A binder facing exposed β-strands and loops has a chemical problem to solve: nonpolar side chains sit among charged and polar groups that are already well served by water. Covering the former is favorable, but covering the latter is costly unless the binder supplies new partners. Here the target is the pilus assembly protein PilZ from an unclassified Candidatus Omnitrophota, and the binder is a 70-residue miniprotein. All structures and binding effects described are computed predictions, and none has been measured.

Target sequence: MAQERREFHRVPQQFEVQYRLAGQMAASWHPAVTLNLSAAGVRMATDESLENDASVELKLQLPNSPQPLVVHGRVIWSQLQASGVCEIGVAFVDQSPEQQLHLDTLVQFLRKNV

Starting binder sequence: QSPPERYRDDEQLLAYLRRKRREEYRELQEALREAQEMLAASASEEDSRILKEKIAILKSQIAEISRAMQ

Modelled complex:
Amino acid sequence: MAQERREFHRVPQQFEVQYRLAGQMAASWHPAVTLNLSAAGVRMATDESLENDASVELKLQLPNSPQPLVVHGRVIWSQLQASGVCEIGVAFVDQSPEQQLHLDTLVQFLRKNV
Amino acid sequence: QSPPERYRDDEQLLAYLRRKRREEYRELQEALREAQEMLAASASEEDSRILKEKIAILKSQIAEISRAMQ
């Protein structure tokens, strides 16, 4: 299914997201805002860069979910802008088929209703 | 409260992120104060041990947020 066509629907509306490096029990959650969200990944904006290939946890605050959705991701790219804004591309990883379907369903709803 | 349409103004986005960090910092400080009060009132060594571990985690989290706020 990984052709050069659209693979996943994208949601351009901005939502709150929190992130932290995976495996650090004492780590704090840090704020970010989604710029582009799909079932396969997220482009987010924050004020610090992350290393490529870093493993992260993301806590997504979506309006159609009463609880935050925690997903695991891997940093694909990070680009610091002159303003101090850093855009970060994160691919979701380690998703079960059920988790993938759940996220895809939420994204489809957001695309049509928000 | 949801974010506005888009943070095209990078200064507004950075201000929003700073505000969210300050909010998390204050929440962690309150949690630390509450845990310390519970430790001072604790009557058992098991409860004291658990509270000391929680306090250590909270202090580490506060230190991390403090560095990110600079």

The binder has an N-terminal loop and two helices. Every change is made in the binder, starting from the best design so far.

## Design 1: I57F and S60D

Of the starting design and the I57F/S60D variant, the better predicted binder is the starting design. In helix 2, Ile57 grazes target Met25 and Ala26, and Ser60 grazes Ala26. The variant has no reliable modelled pose. Extra bulk or a new charge may suit this target loop poorly, but the two effects cannot be separated.

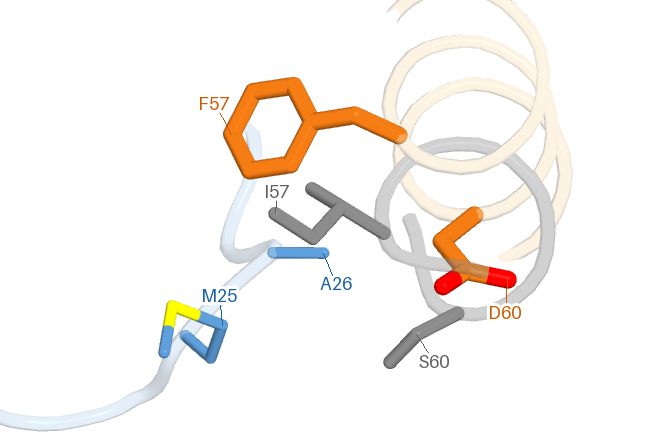
I57F and S60D beside target Met25 and Ala26, with old side chains gray, new ones orange and target residues blue. These views use one predicted model apiece and draw its polar contacts as dashes; the description keeps to bonds found in a majority of the models.

## Design 2: Y16F, R21N and A68I

The calculation for Y16F, R21N and A68I gives weaker binding. In helix 1, Phe16 keeps the tyrosine's packing but lacks the hydroxyl that bonds to target Glu16. Asn21 replaces the arginine's salt bridge to target Asp47 with a hydrogen bond and loses the bond to target His30. Ile68 in helix 2 settles against target His30 and Glu48, which apparently does not compensate. The starting design stays.

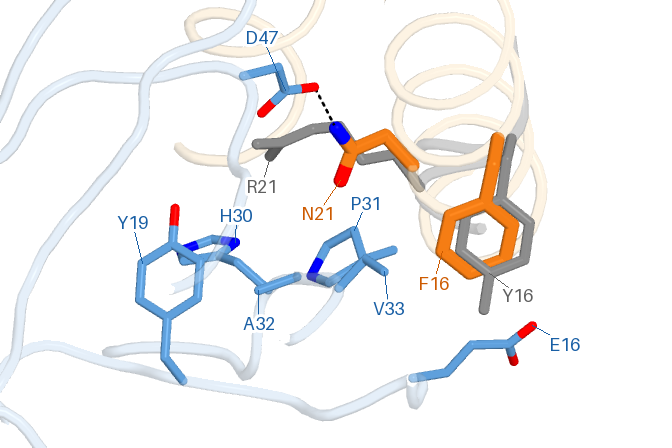
R21N and Y16F with target Glu16, His30, Pro31, Val33 and Asp47.

## Design 3: E5H, Y16K and R21G

Carrying E5H, Y16K and R21G, the binder probably binds far more weakly than the best design so far. No dependable pose emerges. The loop residue Glu5 only brushes target Gln14, whereas Tyr16 and Arg21 both make polar bonds. Glycine cannot reach target Asp47 and tends to destabilize helices, making it a plausible culprit.

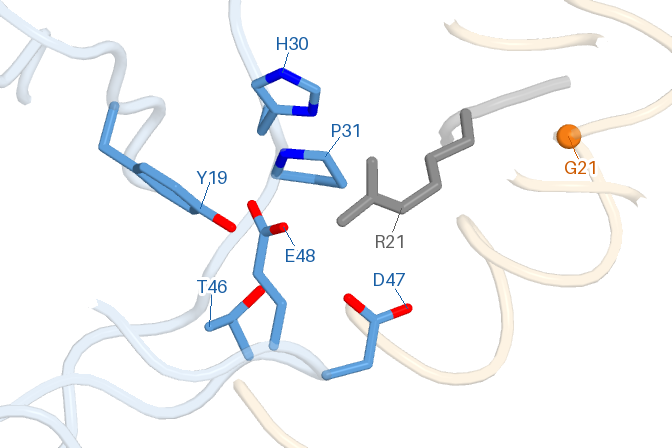
R21G laid onto the earlier pose, near target His30, Pro31 and Asp47.

## Design 4: P3Y and Y16K

Against the target, the P3Y/Y16K form is predicted to perform on a par with the best design so far, which is retained. Neither proline nor tyrosine at loop position 3 makes a lasting contact. Lys16 gives up packing on target Val33 but forms a salt bridge with target Glu16, apparently an even trade. This suggests that Y16K alone does not explain design 3.

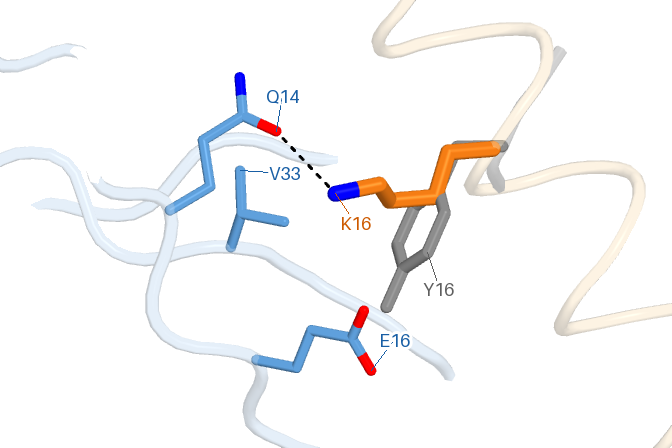
Y16K with target Gln14, Glu16 and Val33.

## Design 5: P3F and L17N

Between the best design so far and the P3F/L17N variant, the prediction favors the former. Phe3 gains contact with target Phe15. In helix 1, however, Leu17 lies against target Pro31, Ala32, Thr46 and Asp47, and asparagine keeps only Pro31 and Asp47. Binder Lys20 also loses its salt bridge to target Glu16. A polar amide is probably a poor replacement for leucine's nonpolar cover.

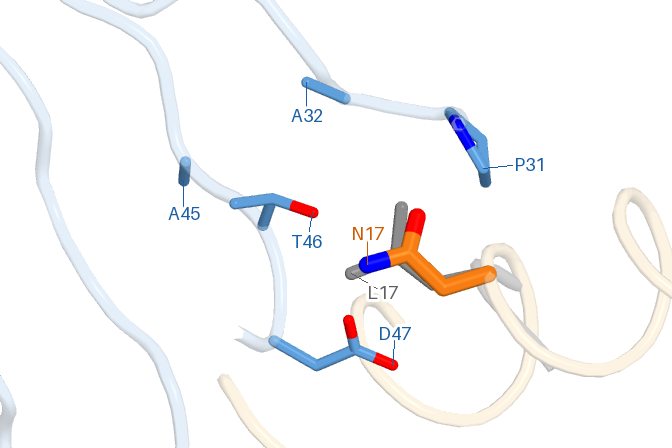
L17N with target Pro31, Ala32, Thr46 and Asp47.

## Design 6: D10V, I57L and Q61R

Computed binding for D10V, I57L and Q61R is much weaker. Asp10 in helix 1 hydrogen-bonds to target Ser83, which a valine side chain cannot do. In helix 2, Gln61 rests on target Ala26 and has a backbone hydrogen bond with Ser28, while Ile57 lies at the margin. Both ends of the interface change, and without a trustworthy pose the cause stays open.

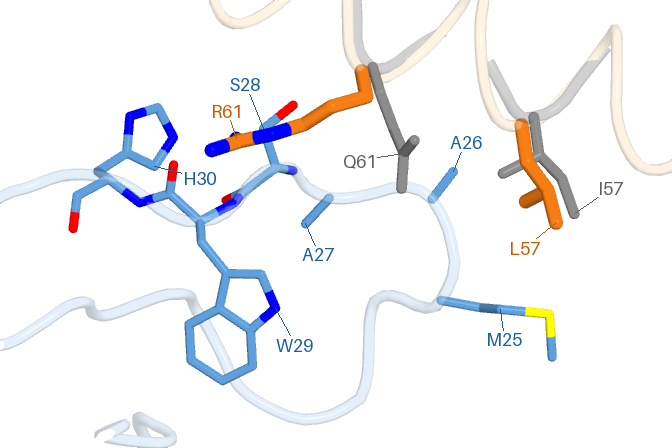
Q61R and I57L laid onto the earlier pose, beside target Met25 through His30.

## Design 7: P4L and L14V

With P4L and L14V, the binder is probably weaker than the best design so far. Leu14 in helix 1 spans target Asp47 and Val85, but the shorter valine reaches only Val85. Leu4 loses the proline's faint contact with target Gln14, and binder Tyr7 loses both its backbone bond to Gln14 and its packing on target Val33. Shorter reach and a disturbed loop could each contribute.

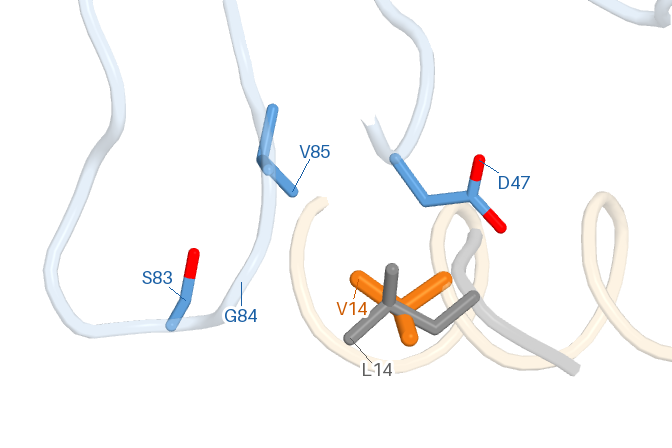
L14V with target Asp47, Gly84 and Val85.

## Design 8: Y16F and L17M

The Y16F/L17M form is expected to bind about as well as the best design so far, and is not carried forward. Flexible, nonpolar Met17 preserves the leucine's contacts and adds target Val33. Phe16 again lacks the hydrogen bond to target Glu16. Unless the changes offset each other, that bond matters little, which points toward R21N or A68I as the problem in design 2.

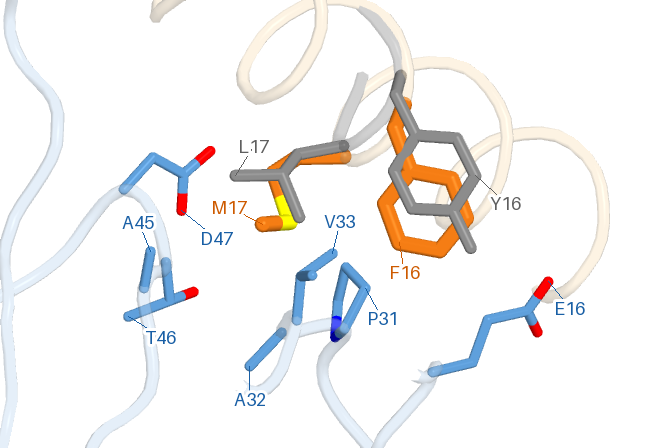
L17M and Y16F with target Glu16, Pro31, Ala32, Val33, Thr46 and Asp47.

## Design 9: Y7N and Q61Y

Of the best design so far and the Y7N/Q61Y variant, the former is by far the better predicted binder. Asparagine removes the loop's aromatic ring from target Gln14 and Val33, while tyrosine puts a ring where Gln61 meets target Ala26 and Ser28. The variant cannot be placed with confidence. As in design 6, a larger residue at position 61 accompanies the loss, though neither design isolates it.

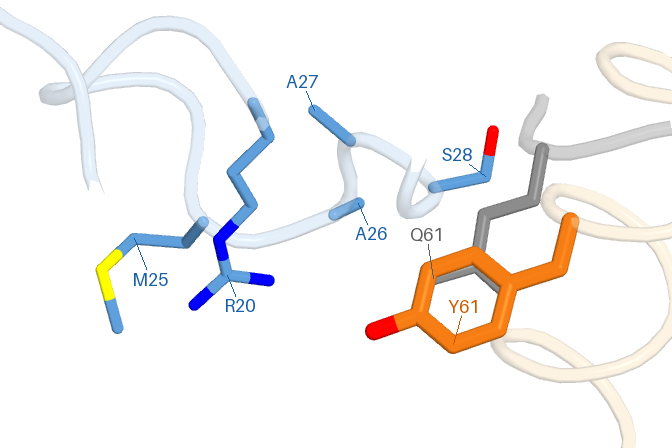
Q61Y beside target Met25, Ala26, Ala27 and Ser28.

## Design 10: L17I and E64Q

For L17I and E64Q, the computed result is tighter binding. Ile17 keeps nonpolar contact with target Pro31, Ala32 and Thr46. In helix 2, Glu64 bonds to target His30 and the backbone of Ser28. Gln64 leaves His30 and bonds to the backbones of target Ala26 and Ser28, as well as to Ser28 itself. An amide both donates and accepts hydrogen bonds, so it may suit this loop better than a carboxylate. The credit cannot be divided, and both changes are carried forward.

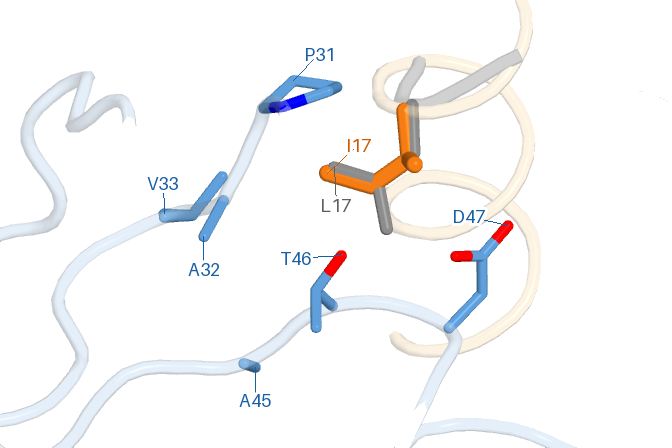
L17I with target Pro31, Ala32, Thr46 and Asp47.

## Design 11: Y7A, E24I and L28Y

Carrying Y7A, E24I and L28Y, the binder is probably stronger than the best design so far. By this stage Tyr7 has no persistent contact, and neither does alanine. In helix 1, Glu24 touches target Trp29, whereas Ile24 lies against target Gln18, His30 and Pro31. Tyr28 reaches where leucine does not, resting on target Ser28 and bonding to the backbone of Trp29. Extending the interface along this helix plausibly explains the gain, and all three changes stay.

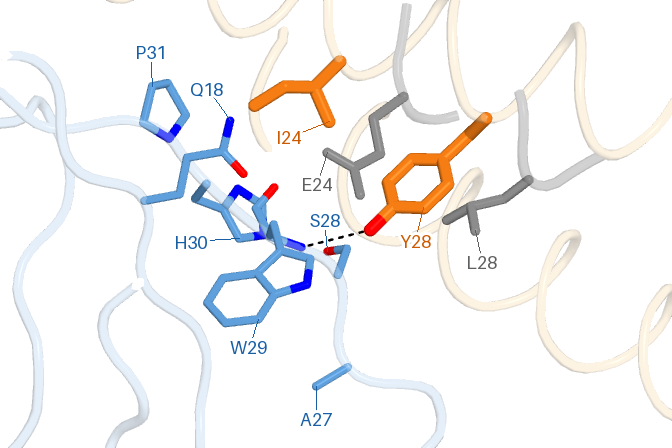
E24I and L28Y with target Gln18, Ser28, Trp29, His30 and Pro31.

## Design 12: R6N, L14D and I65Q

Against the target, the R6N/L14D/I65Q form is predicted to perform far worse than the best design so far. It has no reliable pose. Arg6 and Ile65 make only glancing contacts, but Leu14 covers target Asp47, Gly84 and Val85. Aspartate there would remove nonpolar packing and place a negative charge beside another, a likely source of trouble.

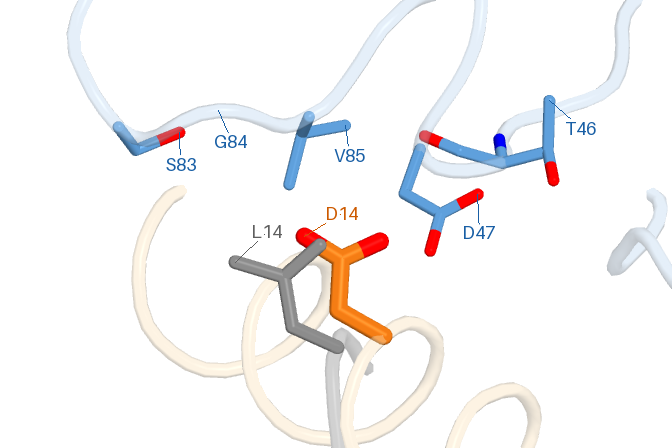
L14D laid onto the earlier pose, near target Asp47, Gly84 and Val85.

## Design 13: L14Q and A68N

Between the L14Q/A68N variant and the best design so far, the latter is much the better modelled binder. Again the pose is unresolved. Ala68 only skims target His30, so suspicion falls on losing Leu14. Glutamine is uncharged, suggesting that this position needs nonpolar surface against target Val85 and that avoiding repulsion is not enough.

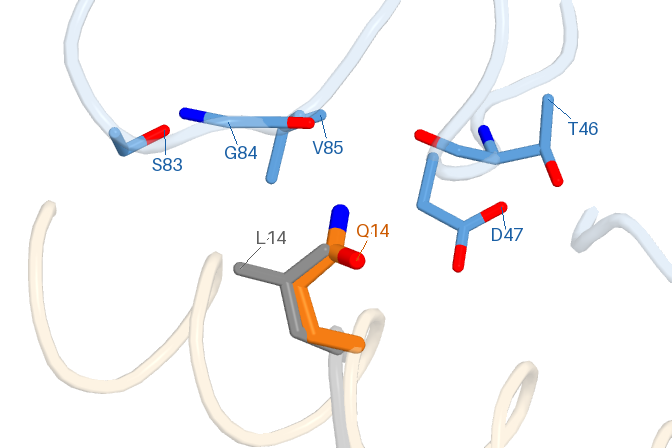
L14Q laid onto the earlier pose, near target Asp47, Gly84 and Val85.

## Design 14: R21V and A68L

The calculation for R21V and A68L gives far weaker binding, with no dependable pose. Arg21 lays its long chain on target Pro31 and pairs its charge with target Asp47, a combination that valine cannot offer. Leu68 adds bulk near target His30. Every replacement of Arg21 accompanies a loss, which suggests that the salt bridge matters, although none is tested alone.

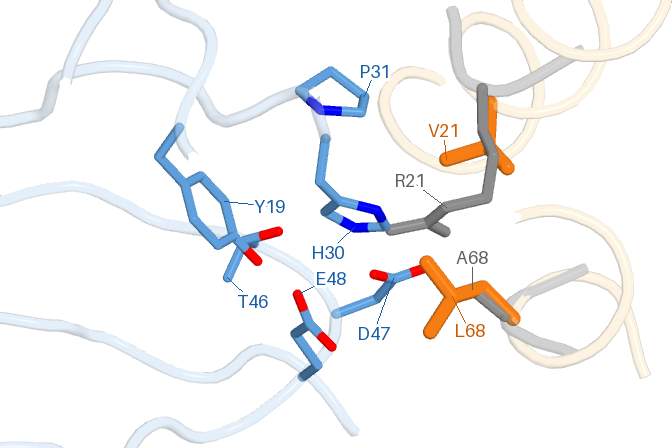
R21V and A68L with target His30, Pro31, Asp47 and Glu48.

## Design 15: R6Y, L14N and I17V

With R6Y, L14N and I17V, the binder is probably much weaker than the best design so far. Arg6 merely grazes target Gln81, but the other changes thin the nonpolar face of helix 1. Asparagine makes position 14 polar, and valine shortens the side chain covering target Pro31, Ala32 and Thr46. With no credible pose, this explanation remains an inference.

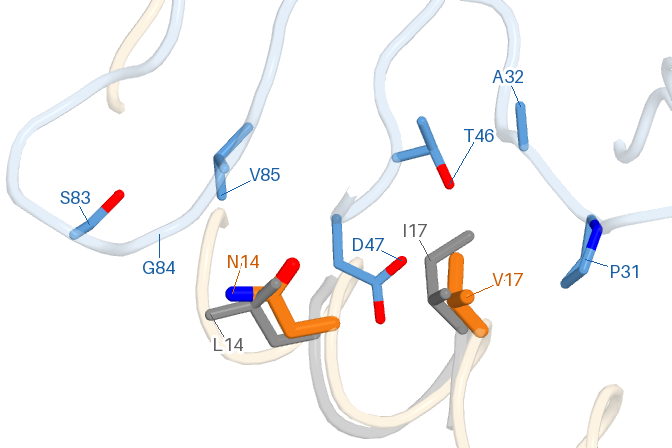
I17V and L14N laid onto the earlier pose, near target Pro31, Ala32, Thr46, Asp47 and Val85.

## Design 16: Q1S and R6N

The Q1S/R6N form is predicted to perform on a par with the best design so far, which remains in place. Loop position 1 has no stable contact with either residue, and Asn6 gives up only a marginal one with target Gln81. This tolerance suggests that the loss in design 12 comes from L14D or I65Q.

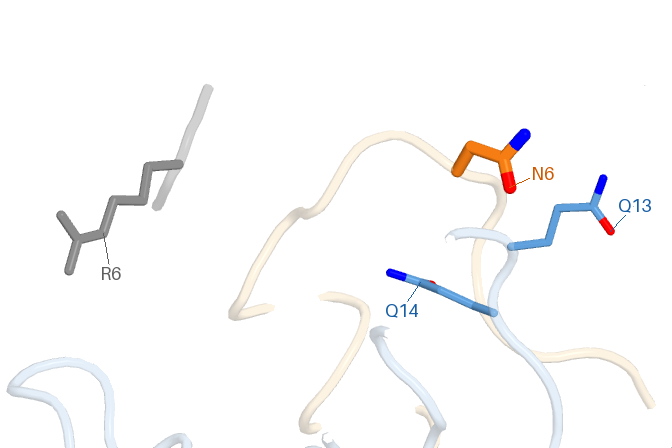
R6N near target Gln13 and Gln14, with the old binder laid onto the new pose.

## Design 17: S2I and E5V

Of the best design so far and the S2I/E5V variant, the better predicted binder is the variant. Neither Ser2 nor Glu5 holds on to the target. Ile2 nestles among target Phe15, Gln61, Leu62, Pro63, Phe109 and Leu110, a largely hydrophobic patch. Val5 lies against target Gln14, Phe15 and Val33 and makes a backbone-to-backbone hydrogen bond with Gln14. Binder Pro4 and Ala7 also engage target Phe15 and Gln14, respectively. Together, the nonpolar changes appear to anchor the loop, and both are kept.

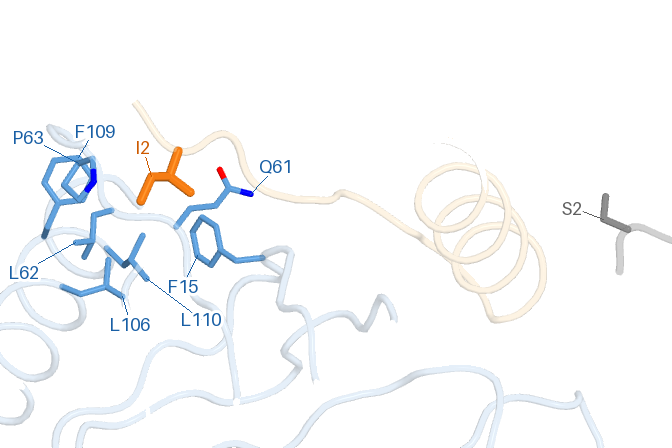
S2I with target Phe15, Leu62, Pro63, Phe109 and Leu110, with the old binder laid onto the new pose.

## What the target wants

Design 17 is the best overall, combining S2I, E5V, Y7A, L17I, E24I, L28Y and E64Q. It is predicted to bind far better than the starting design, and its interface is modelled with confidence.

Final binder sequence: QIPPVRARDDEQLLAYIRRKRREIYREYQEALREAQEMLAASASEEDSRILKEKIAILKSQIAQISRAMQ

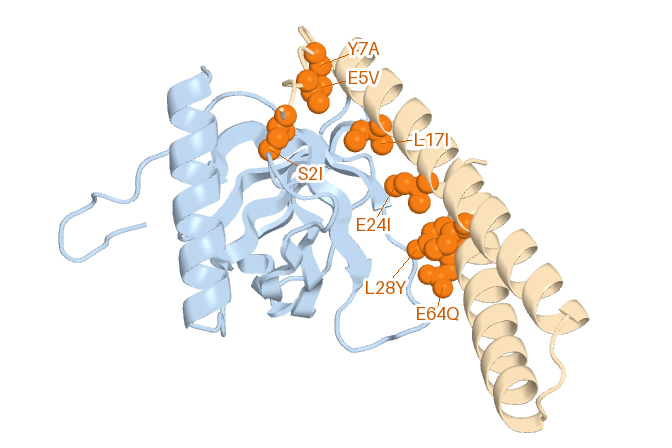
The final complex, with the target pale blue, the binder pale orange and the changed side chains as orange spheres.

The predictions favor a nonpolar face on helix 1: leucine at position 14 over target Val85, and isoleucine at 17 and 24 around target Pro31. Leucine and methionine also appear workable at 17. Charged residues flank this face, with binder Arg21 paired to target Asp47, Lys20 to target Glu16, and Asp10 hydrogen-bonded to target Ser83. Position 16 seems more permissive.

At one end of the site, the predictions favor binder Tyr28, Gln61 and Gln64, which hydrogen-bond to the backbone of the target loop from Ala26 to Trp29. At the other, they favor branched nonpolar residues at binder positions 2 and 5, around target Phe15. Because the changes come in groups, these preferences are inferences. With that caution, the predictions argue against polar or shorter residues at 14, asparagine at 17, removal of Arg21 and bulkier side chains at 61.